# Nanobody design against a bacterial oxidoreductase

The target is a Pseudomonadota oxidoreductase probably involved in sulfite reduction.

Target sequence: MDKVIIDGAIVDNLWRRLEGESLENALPEGKIIVPLAYWQANRDTLIARGEVAVWLAPGEEPRDLEDDLQQLPLIAIHFPAFKDGRGYSYARELRTRYGFKGEIRATGDVLRDQLFYLQRCGFNAFEIRSDRSIEDALAGLKDFTVSYQGDVMDPRPIYRRA

Starting nanobody, numbered sequentially along the chain: DVQLVESGGGLVQAGGSLRLSCAASGFTSSSPFEYWGRQAPGKGREWVSGIFLDFNELAYASSVKGRFTISRDNAKNTLYLQMNNLKPEDTALYYCVKLTFEYDEDTGILDAHIYWGQGTQVTVSS

Predicted complex (target, then binder):
Amino acid sequence: MDKVIIDGAIVDNLWRRLEGESLENALPEGKIIVPLAYWQANRDTLIARGEVAVWLAPGEEPRDLEDDLQQLPLIAIHFPAFKDGRGYSYARELRTRYGFKGEIRATGDVLRDQLFYLQRCGFNAFEIRSDRSIEDALAGLKDFTVSYQGDVMDPRPIYRRA
Amino acid sequence: DVQLVESGGGLVQAGGSLRLSCAASGFTSSSPFEYWGRQAPGKGREWVSGIFLDFNELAYASSVKGRFTISRDNAKNTLYLQMNNLKPEDTALYYCVKLTFEYDEDTGILDAHIYWGQGTQVTVSS
Repeated sequence: MDKVIIDGAIVDNLWRRLEGESLENALPEGKIIVPLAYWQANRDTLIARGEVAVWLAPGEEPRDLEDDLQQLPLIAIHFPAFKDGRGYSYARELRTRYGFKGEIRATGDVLRDQLFYLQRCGFNAFEIRSDRSIEDALAGLKDFTVSYQGDVMDPRPIYRRA
Repeated sequence: DVQLVESGGGLVQAGGSLRLSCAASGFTSSSPFEYWGRQAPGKGREWVSGIFLDFNELAYASSVKGRFTISRDNAKNTLYLQMNNLKPEDTALYYCVKLTFEYDEDTGILDAHIYWGQGTQVTVSS
């Protein structure tokens, strides 16, 4: 069973991501994550089915899901390379602009030292590269403290925390 | 041309102090998210300390809390890491990372860009 980090814990990955030819067949039972275009084409059927989430390929934008956010328990965002910053802005917009309260999941080329920043942008779930230790990644994510430094930053509370 | 240049590394005895600098040039907007990472010999990259300007927060890895202080000079667009009471396990290549957000007028999308510096070596002798 694949593992994923959700809300600071390593858990079984209960969601199956579908793409390409797997979408031409009958959908498997259980929790599935479908591409944006498939969701848009099959919206009413997928809402009635339940247990459906959407994943955004590189360049696909959260604004295309604005009207569907109440229907979605999870949005997955794919990073094609660790240097690609677009997913950071998508998560930030989902949390601050659209008020999305479901799971935001980082997938693809995600590195250990980026997890904390991804979390601060709004991600709460992380699929770690298969060539990396998920236990080591979680340890890095949990091993920090947060404080205010009044002489460096404005001490007033931040309203846009994700 | 966007650049991040680290400086201030060197050889220091255990218990000593160093101040690292990360000078940013070529940036047209402020960065809400900046951090220091490090990579020790034979180990993976490790997050050390960061500034989250949108949240008015500073953050530290527990291994450096109370010993390291992150700050920045906005006029010079320079990020600092004051490292006190250095230990041999702090030996690493220290690098800075800057995440920027820019509104793309052509697409109407908020774009994000990540920049890494090349790093500055810190070696702590016992």

Every structure and binding outcome here is a computed prediction, not a measurement.

## Trial 1

Q: What does Phe33Leu + Asp111Glu do to predicted binding?

A: Nothing meaningful, so the starting design remains the baseline. In CDR1, the smaller Leu33 keeps target Tyr117 but loses target Cys121, suggesting that contact is dispensable. Neither acid at CDR3 position 111 makes steady contact.

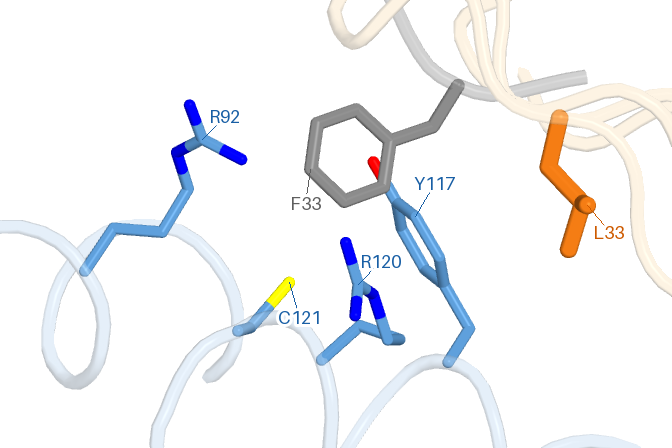
Phe33Leu near target Tyr117 and Cys121, with the old side chain gray, the new one orange and target residues blue. These views use one predicted model apiece and draw its polar contacts as dashes; the text counts only contacts that most of the models share.

## Trial 2

Q: Does Phe33Ala + Leu99Trp at least match the baseline?

A: Yes, it is predicted to surpass it and becomes the baseline. Ala33 still touches target Tyr117. In CDR3, Leu99 met only target Tyr88, whereas Trp99 also reaches Tyr117, which gains a hydrogen bond from binder Asp54. Shrinking one side chain may make room for the other, though neither swap is tested alone.

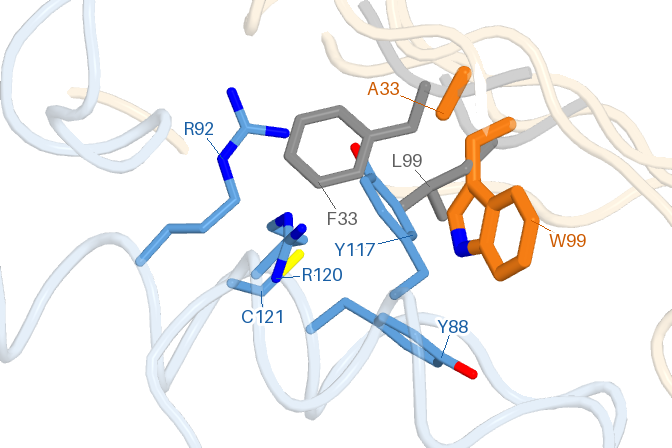
Phe33Ala + Leu99Trp near target Tyr88 and Tyr117.

## Trial 3

Q: True or false: Asp54Asn + Phe55Tyr weakens predicted binding.

A: True, greatly, and no reliable pose emerges. In the baseline's CDR2, Asp54 hydrogen-bonds to target Tyr117, while Phe55 lies against Tyr117 and Arg120. Losing the charge or adding a hydroxyl could disturb this patch.

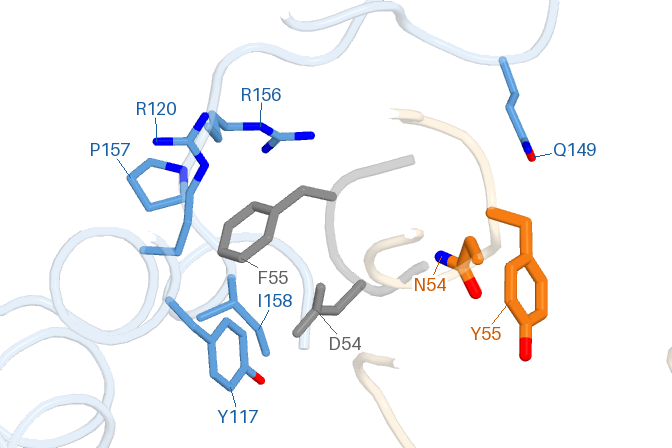
Asp54Asn + Phe55Tyr laid onto the earlier pose, near target Tyr117 and Arg120.

## Trial 4

Q: How does predicted binding respond to Ala59Pro + Glu105Gln?

A: It falls. CDR2's Ala59 touches target Phe116 and Val146; Pro59 meets Phe144 instead, and binder Ser62 loses its backbone hydrogen bond with target Asp143. Proline may distort the segment that pairs with the target's strand. CDR3 position 105 makes no steady contact either way.

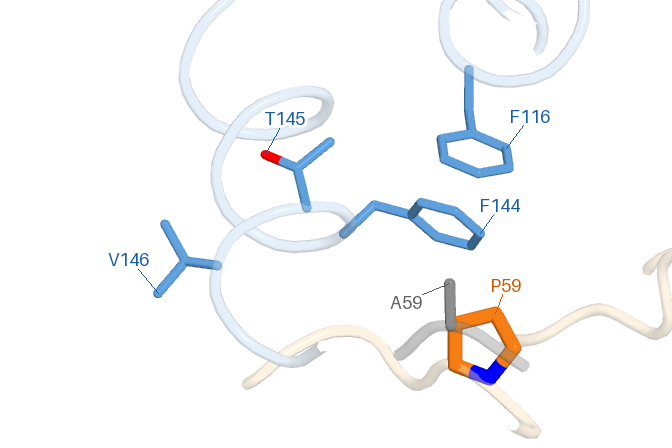
Ala59Pro near target Phe116, Phe144 and Val146.

## Trial 5

Q: Does Glu57Gln + Ala112Leu hold its own against the baseline?

A: No, it is predicted to fall short, and its placement is uncertain. CDR2's Glu57 touches target Val146 and forms a salt bridge with Arg120, which neutral glutamine cannot do. CDR3's Ala112 sits against target Gly85, where leucine may be too bulky.

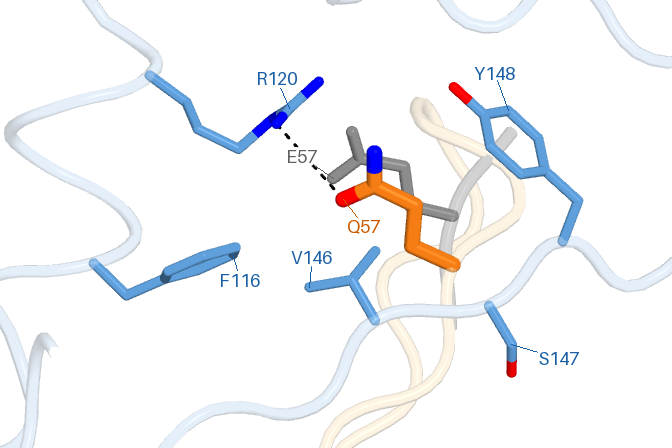
Glu57Gln near target Arg120 and Val146.

## Trial 6

Q: True or false: with Leu110Ile + Ile114Tyr, predicted binding drops below the baseline.

A: True, far below, without a dependable pose. In CDR3, Leu110 only grazes target Ser89, but Ile114 nestles against target Lys83, Gly85 and Tyr88. A tyrosine ring may not fit there.

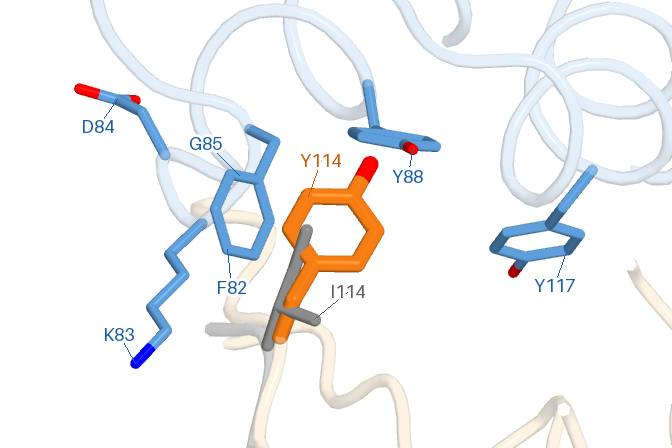
Ile114Tyr laid onto the earlier pose, near target Lys83, Gly85 and Tyr88.

## Trial 7

Q: What is the predicted outcome of Phe55Gly + Phe101Tyr?

A: A large reduction, with no trustworthy pose. Glycine removes the ring that covered target Tyr117 and Arg120. CDR3's Phe101 lies among target Tyr88, Arg92 and Tyr117, where an added hydroxyl might lack room or a partner.

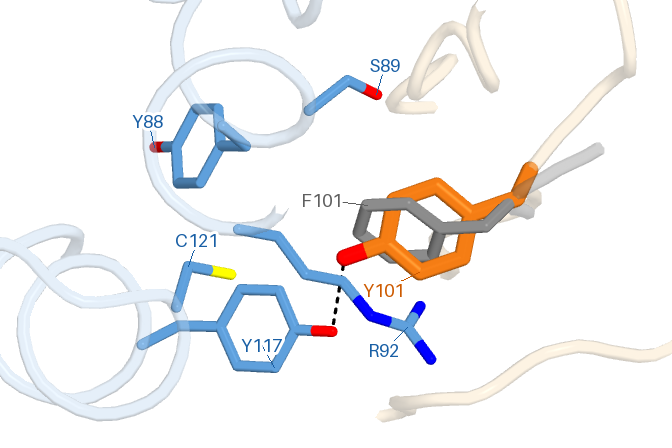
Phe101Tyr near target Tyr88, Arg92 and Tyr117.

## Trial 8

Q: Is Phe55Gly + Asn56Leu at least as good as the baseline?

A: No, it is predicted to be far worse and cannot be placed reliably. The ring at 55 is gone again, and leucine's side chain cannot replace Asn56's hydrogen bond to the backbone of target Gln149. Phe55 looks valuable, but it never changes alone.

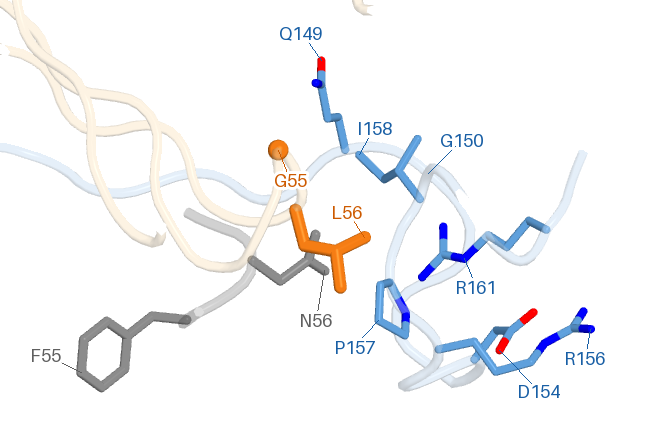
Phe55Gly + Asn56Leu near target Gln149, Arg156 and Ile158.

## Trial 9

Q: True or false: Glu57Lys + Leu58Phe costs predicted affinity.

A: True, a great deal, and the pose is unresolved. Lysine brings a positive charge where Glu57 paired with target Arg120, so repulsion is plausible. Neighbouring Leu58 touches target Gln149 and shares a backbone hydrogen bond with Ser147, which a bulkier residue might disturb.

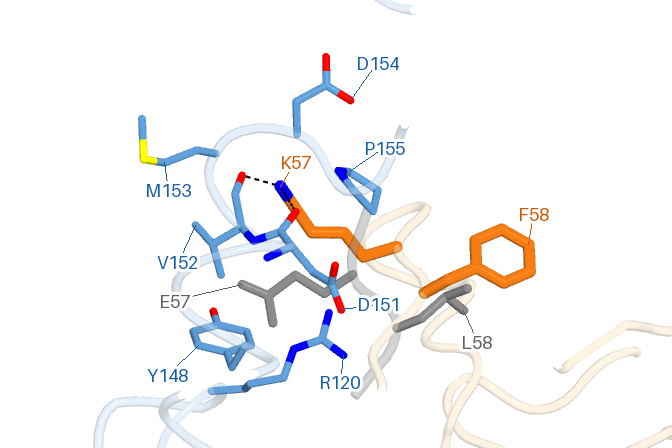
Glu57Lys + Leu58Phe near target Arg120, Tyr148 and Met153.

## Trial 10

Q: Where does Pro32Thr + Tyr35Asp + Leu58Lys + Tyr103Gln leave predicted binding?

A: Much lower, with no convincing pose. CDR1's Tyr35 hydrogen-bonds to target Asp113, which an aspartate would probably repel. Lys58 adds charge beside the target's strand. Binder Pro32 and Tyr103 only brush target Tyr117 and Ala162, respectively.

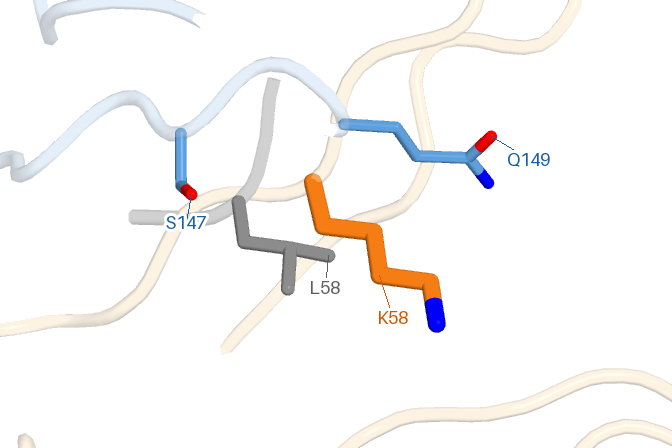
Leu58Lys near target Ser147 and Gln149.

## Trial 11

Q: Does Ser29Phe + Trp99Tyr + Tyr103Glu + Asp111Tyr keep up with the baseline?

A: Yes, it is predicted to do better and becomes the baseline. Tyr99 keeps tryptophan's contacts with target Tyr88 and Tyr117 and adds a hydrogen bond to Tyr88. Unlike Asp111, Tyr111 reaches the target, hydrogen-bonding to Glu61 and resting against Arg86 and Tyr90. Binder Phe29 and Glu103 make no steady contact. The credit cannot be divided among these swaps.

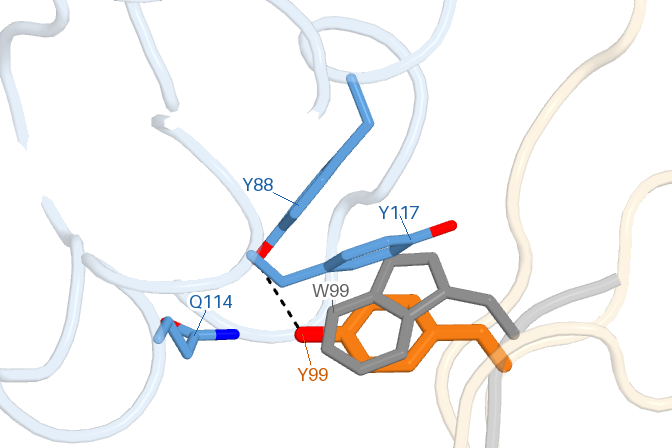
Trp99Tyr near target Tyr88, Gln114 and Tyr117.

## Trial 12

Q: True or false: Tyr35Arg + Tyr99Phe + Phe101Asn + Ile109Glu lowers predicted binding.

A: True, sharply, despite new salt bridges from Arg35 to target Asp113 and from CDR3's Glu109 to target Arg63. Phe99 loses the hydrogen bond to target Tyr88, and Asn101 lets go of target Arg92 and Tyr117. Glu109 also sits near the like charge of target Glu61. These costs apparently outweigh the new ion pairs.

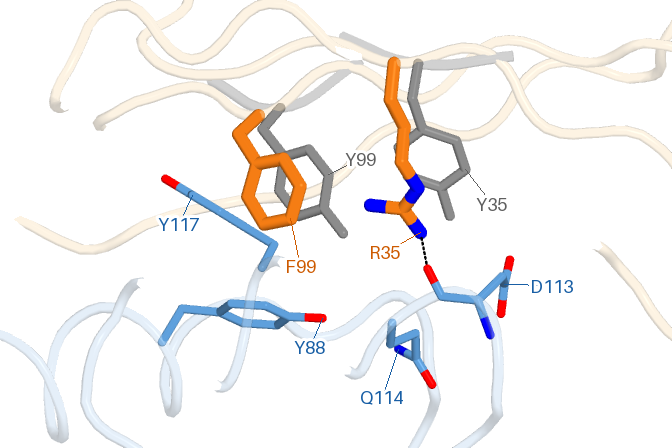
Tyr35Arg + Tyr99Phe near target Tyr88, Asp113 and Tyr117.

## Trial 13

Q: What happens to predicted binding with Ala33Tyr + Ile109Trp?

A: It drops steeply. Ile109 touched target Glu93, and Trp109 adds Pro62, Arg63 and Tyr90. Tyr33 still meets target Tyr117, but binder Asp54 and Phe55 no longer lie against it, and Phe55 also leaves target Arg120. The added bulk may displace CDR2.

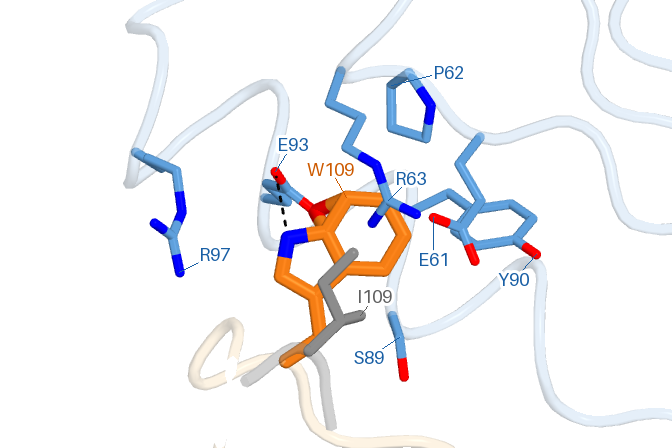
Ile109Trp near target Pro62, Arg63, Tyr90 and Glu93.

## Trial 14

Q: Does Gly108Thr + Tyr111Gln reach the baseline's standard?

A: Yes, it is predicted to exceed it and becomes the baseline. Gly108 skimmed target Arg97, and Thr108 also skims Glu93. Gln111 gives up tyrosine's hydrogen bond to target Glu61 and only brushes Arg86 and Ser89. These light contacts explain little, but binder Ile109 now also reaches target Ser89 and Tyr90, so CDR3 may sit better.

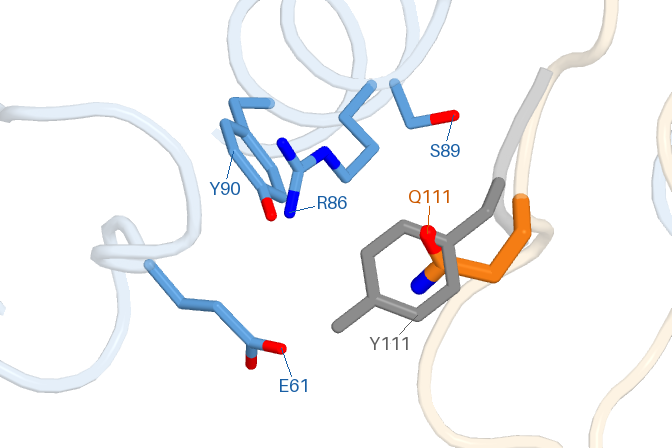
Tyr111Gln near target Glu61, Arg86, Ser89 and Tyr90.

## Trial 15

Q: True or false: Tyr99Leu + Glu103Tyr + Thr108Gly + Gln111Glu binds less well in the prediction.

A: True, far less well. Leu99 touches target Tyr88 and Tyr117 but cannot supply the hydrogen bond. Binder positions 103, 108 and 111 make no steady contact, and Ile109 leaves target Ser89, Tyr90 and Glu93. Both CDR3 losses may contribute.

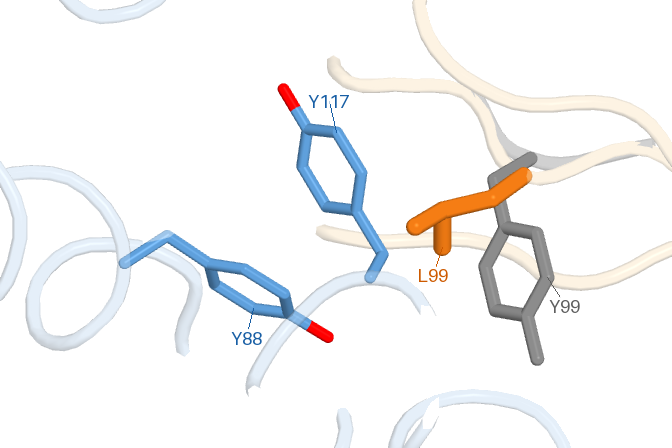
Tyr99Leu near target Tyr88 and Tyr117, with the old binder laid onto the new pose.

## Trial 16

Q: What is the predicted effect of Ala33Tyr + Gln111Tyr?

A: A reduction, with a shifted pose. Tyr33 keeps target Tyr117, while Tyr111 only grazes target Lys83 and Gly85. CDR2 gains contacts, but binder Tyr35 and Trp47 no longer press against target Asp113. Tyr111 featured in an earlier gain and Tyr33 only in losses, so suspicion leans toward Tyr33.

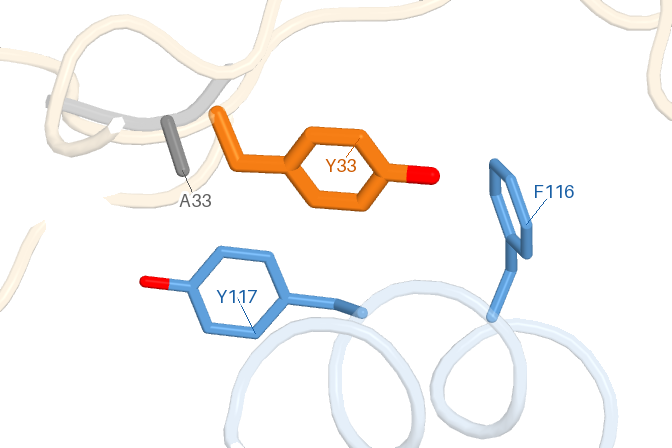
Ala33Tyr near target Phe116 and Tyr117.

## Trial 17

Q: Does Thr107Asn + Ile109Leu + Leu110Val + Ile114Leu measure up to the baseline?

A: No, predicted binding is weaker. Leu109 trades target Ser89, Tyr90 and Glu93 for Arg86, and Val110 loses the backbone hydrogen bond to Ser89. Leu114 keeps target Tyr88 and gains a backbone bond with Lys83, but leaves Gly85. Asn107 now brushes target Tyr159. Even conservative swaps seem able to unseat CDR3.

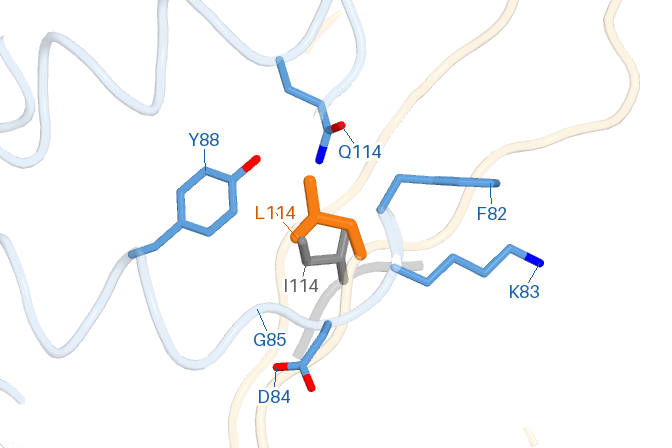
Ile114Leu near target Lys83, Gly85 and Tyr88.

## The final design

The best design comes from trial 14 and carries Ser29Phe + Phe33Ala + Leu99Tyr + Tyr103Glu + Gly108Thr + Asp111Gln. It is predicted to bind far better than the start, with moderate confidence in the interface.

Final sequence: DVQLVESGGGLVQAGGSLRLSCAASGFTFSSPAEYWGRQAPGKGREWVSGIFLDFNELAYASSVKGRFTISRDNAKNTLYLQMNNLKPEDTALYYCVKYTFEEDEDTTILQAHIYWGQGTQVTVSS

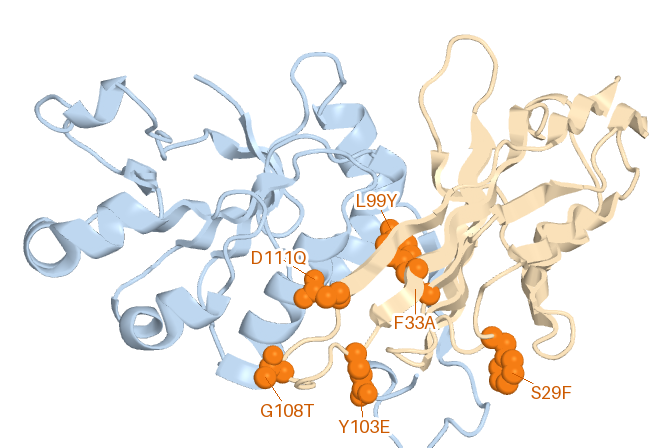
The final complex, with the target pale blue, the binder pale orange and side chains that differ from the start as orange spheres.

## What this target wants

Swaps always came in groups, so these preferences are inferences. Around target Tyr88 and Tyr117, the predictions favor a small residue at binder position 33, a hydrogen-bonding tyrosine at 99, and phenylalanines at 55 and 101. They favor acids at binder positions 54 and 57, facing target Arg92 and Arg120, and Tyr35 facing target Asp113.

Binder Leu58, Tyr60 and Ser62 should keep their backbone pairing with target Ser147, Thr145 and Asp143. Along the target helix from Gly85 to Glu93, the favored CDR3 keeps aliphatic Ile109, Leu110, Ala112 and Ile114.

The predictions argue against tyrosine at binder position 33, proline at 59, stripping the rings from 55 or 101, and neutralizing or reversing the CDR2 acids. They also disfavor gaining new contacts at the expense of those around target Tyr117.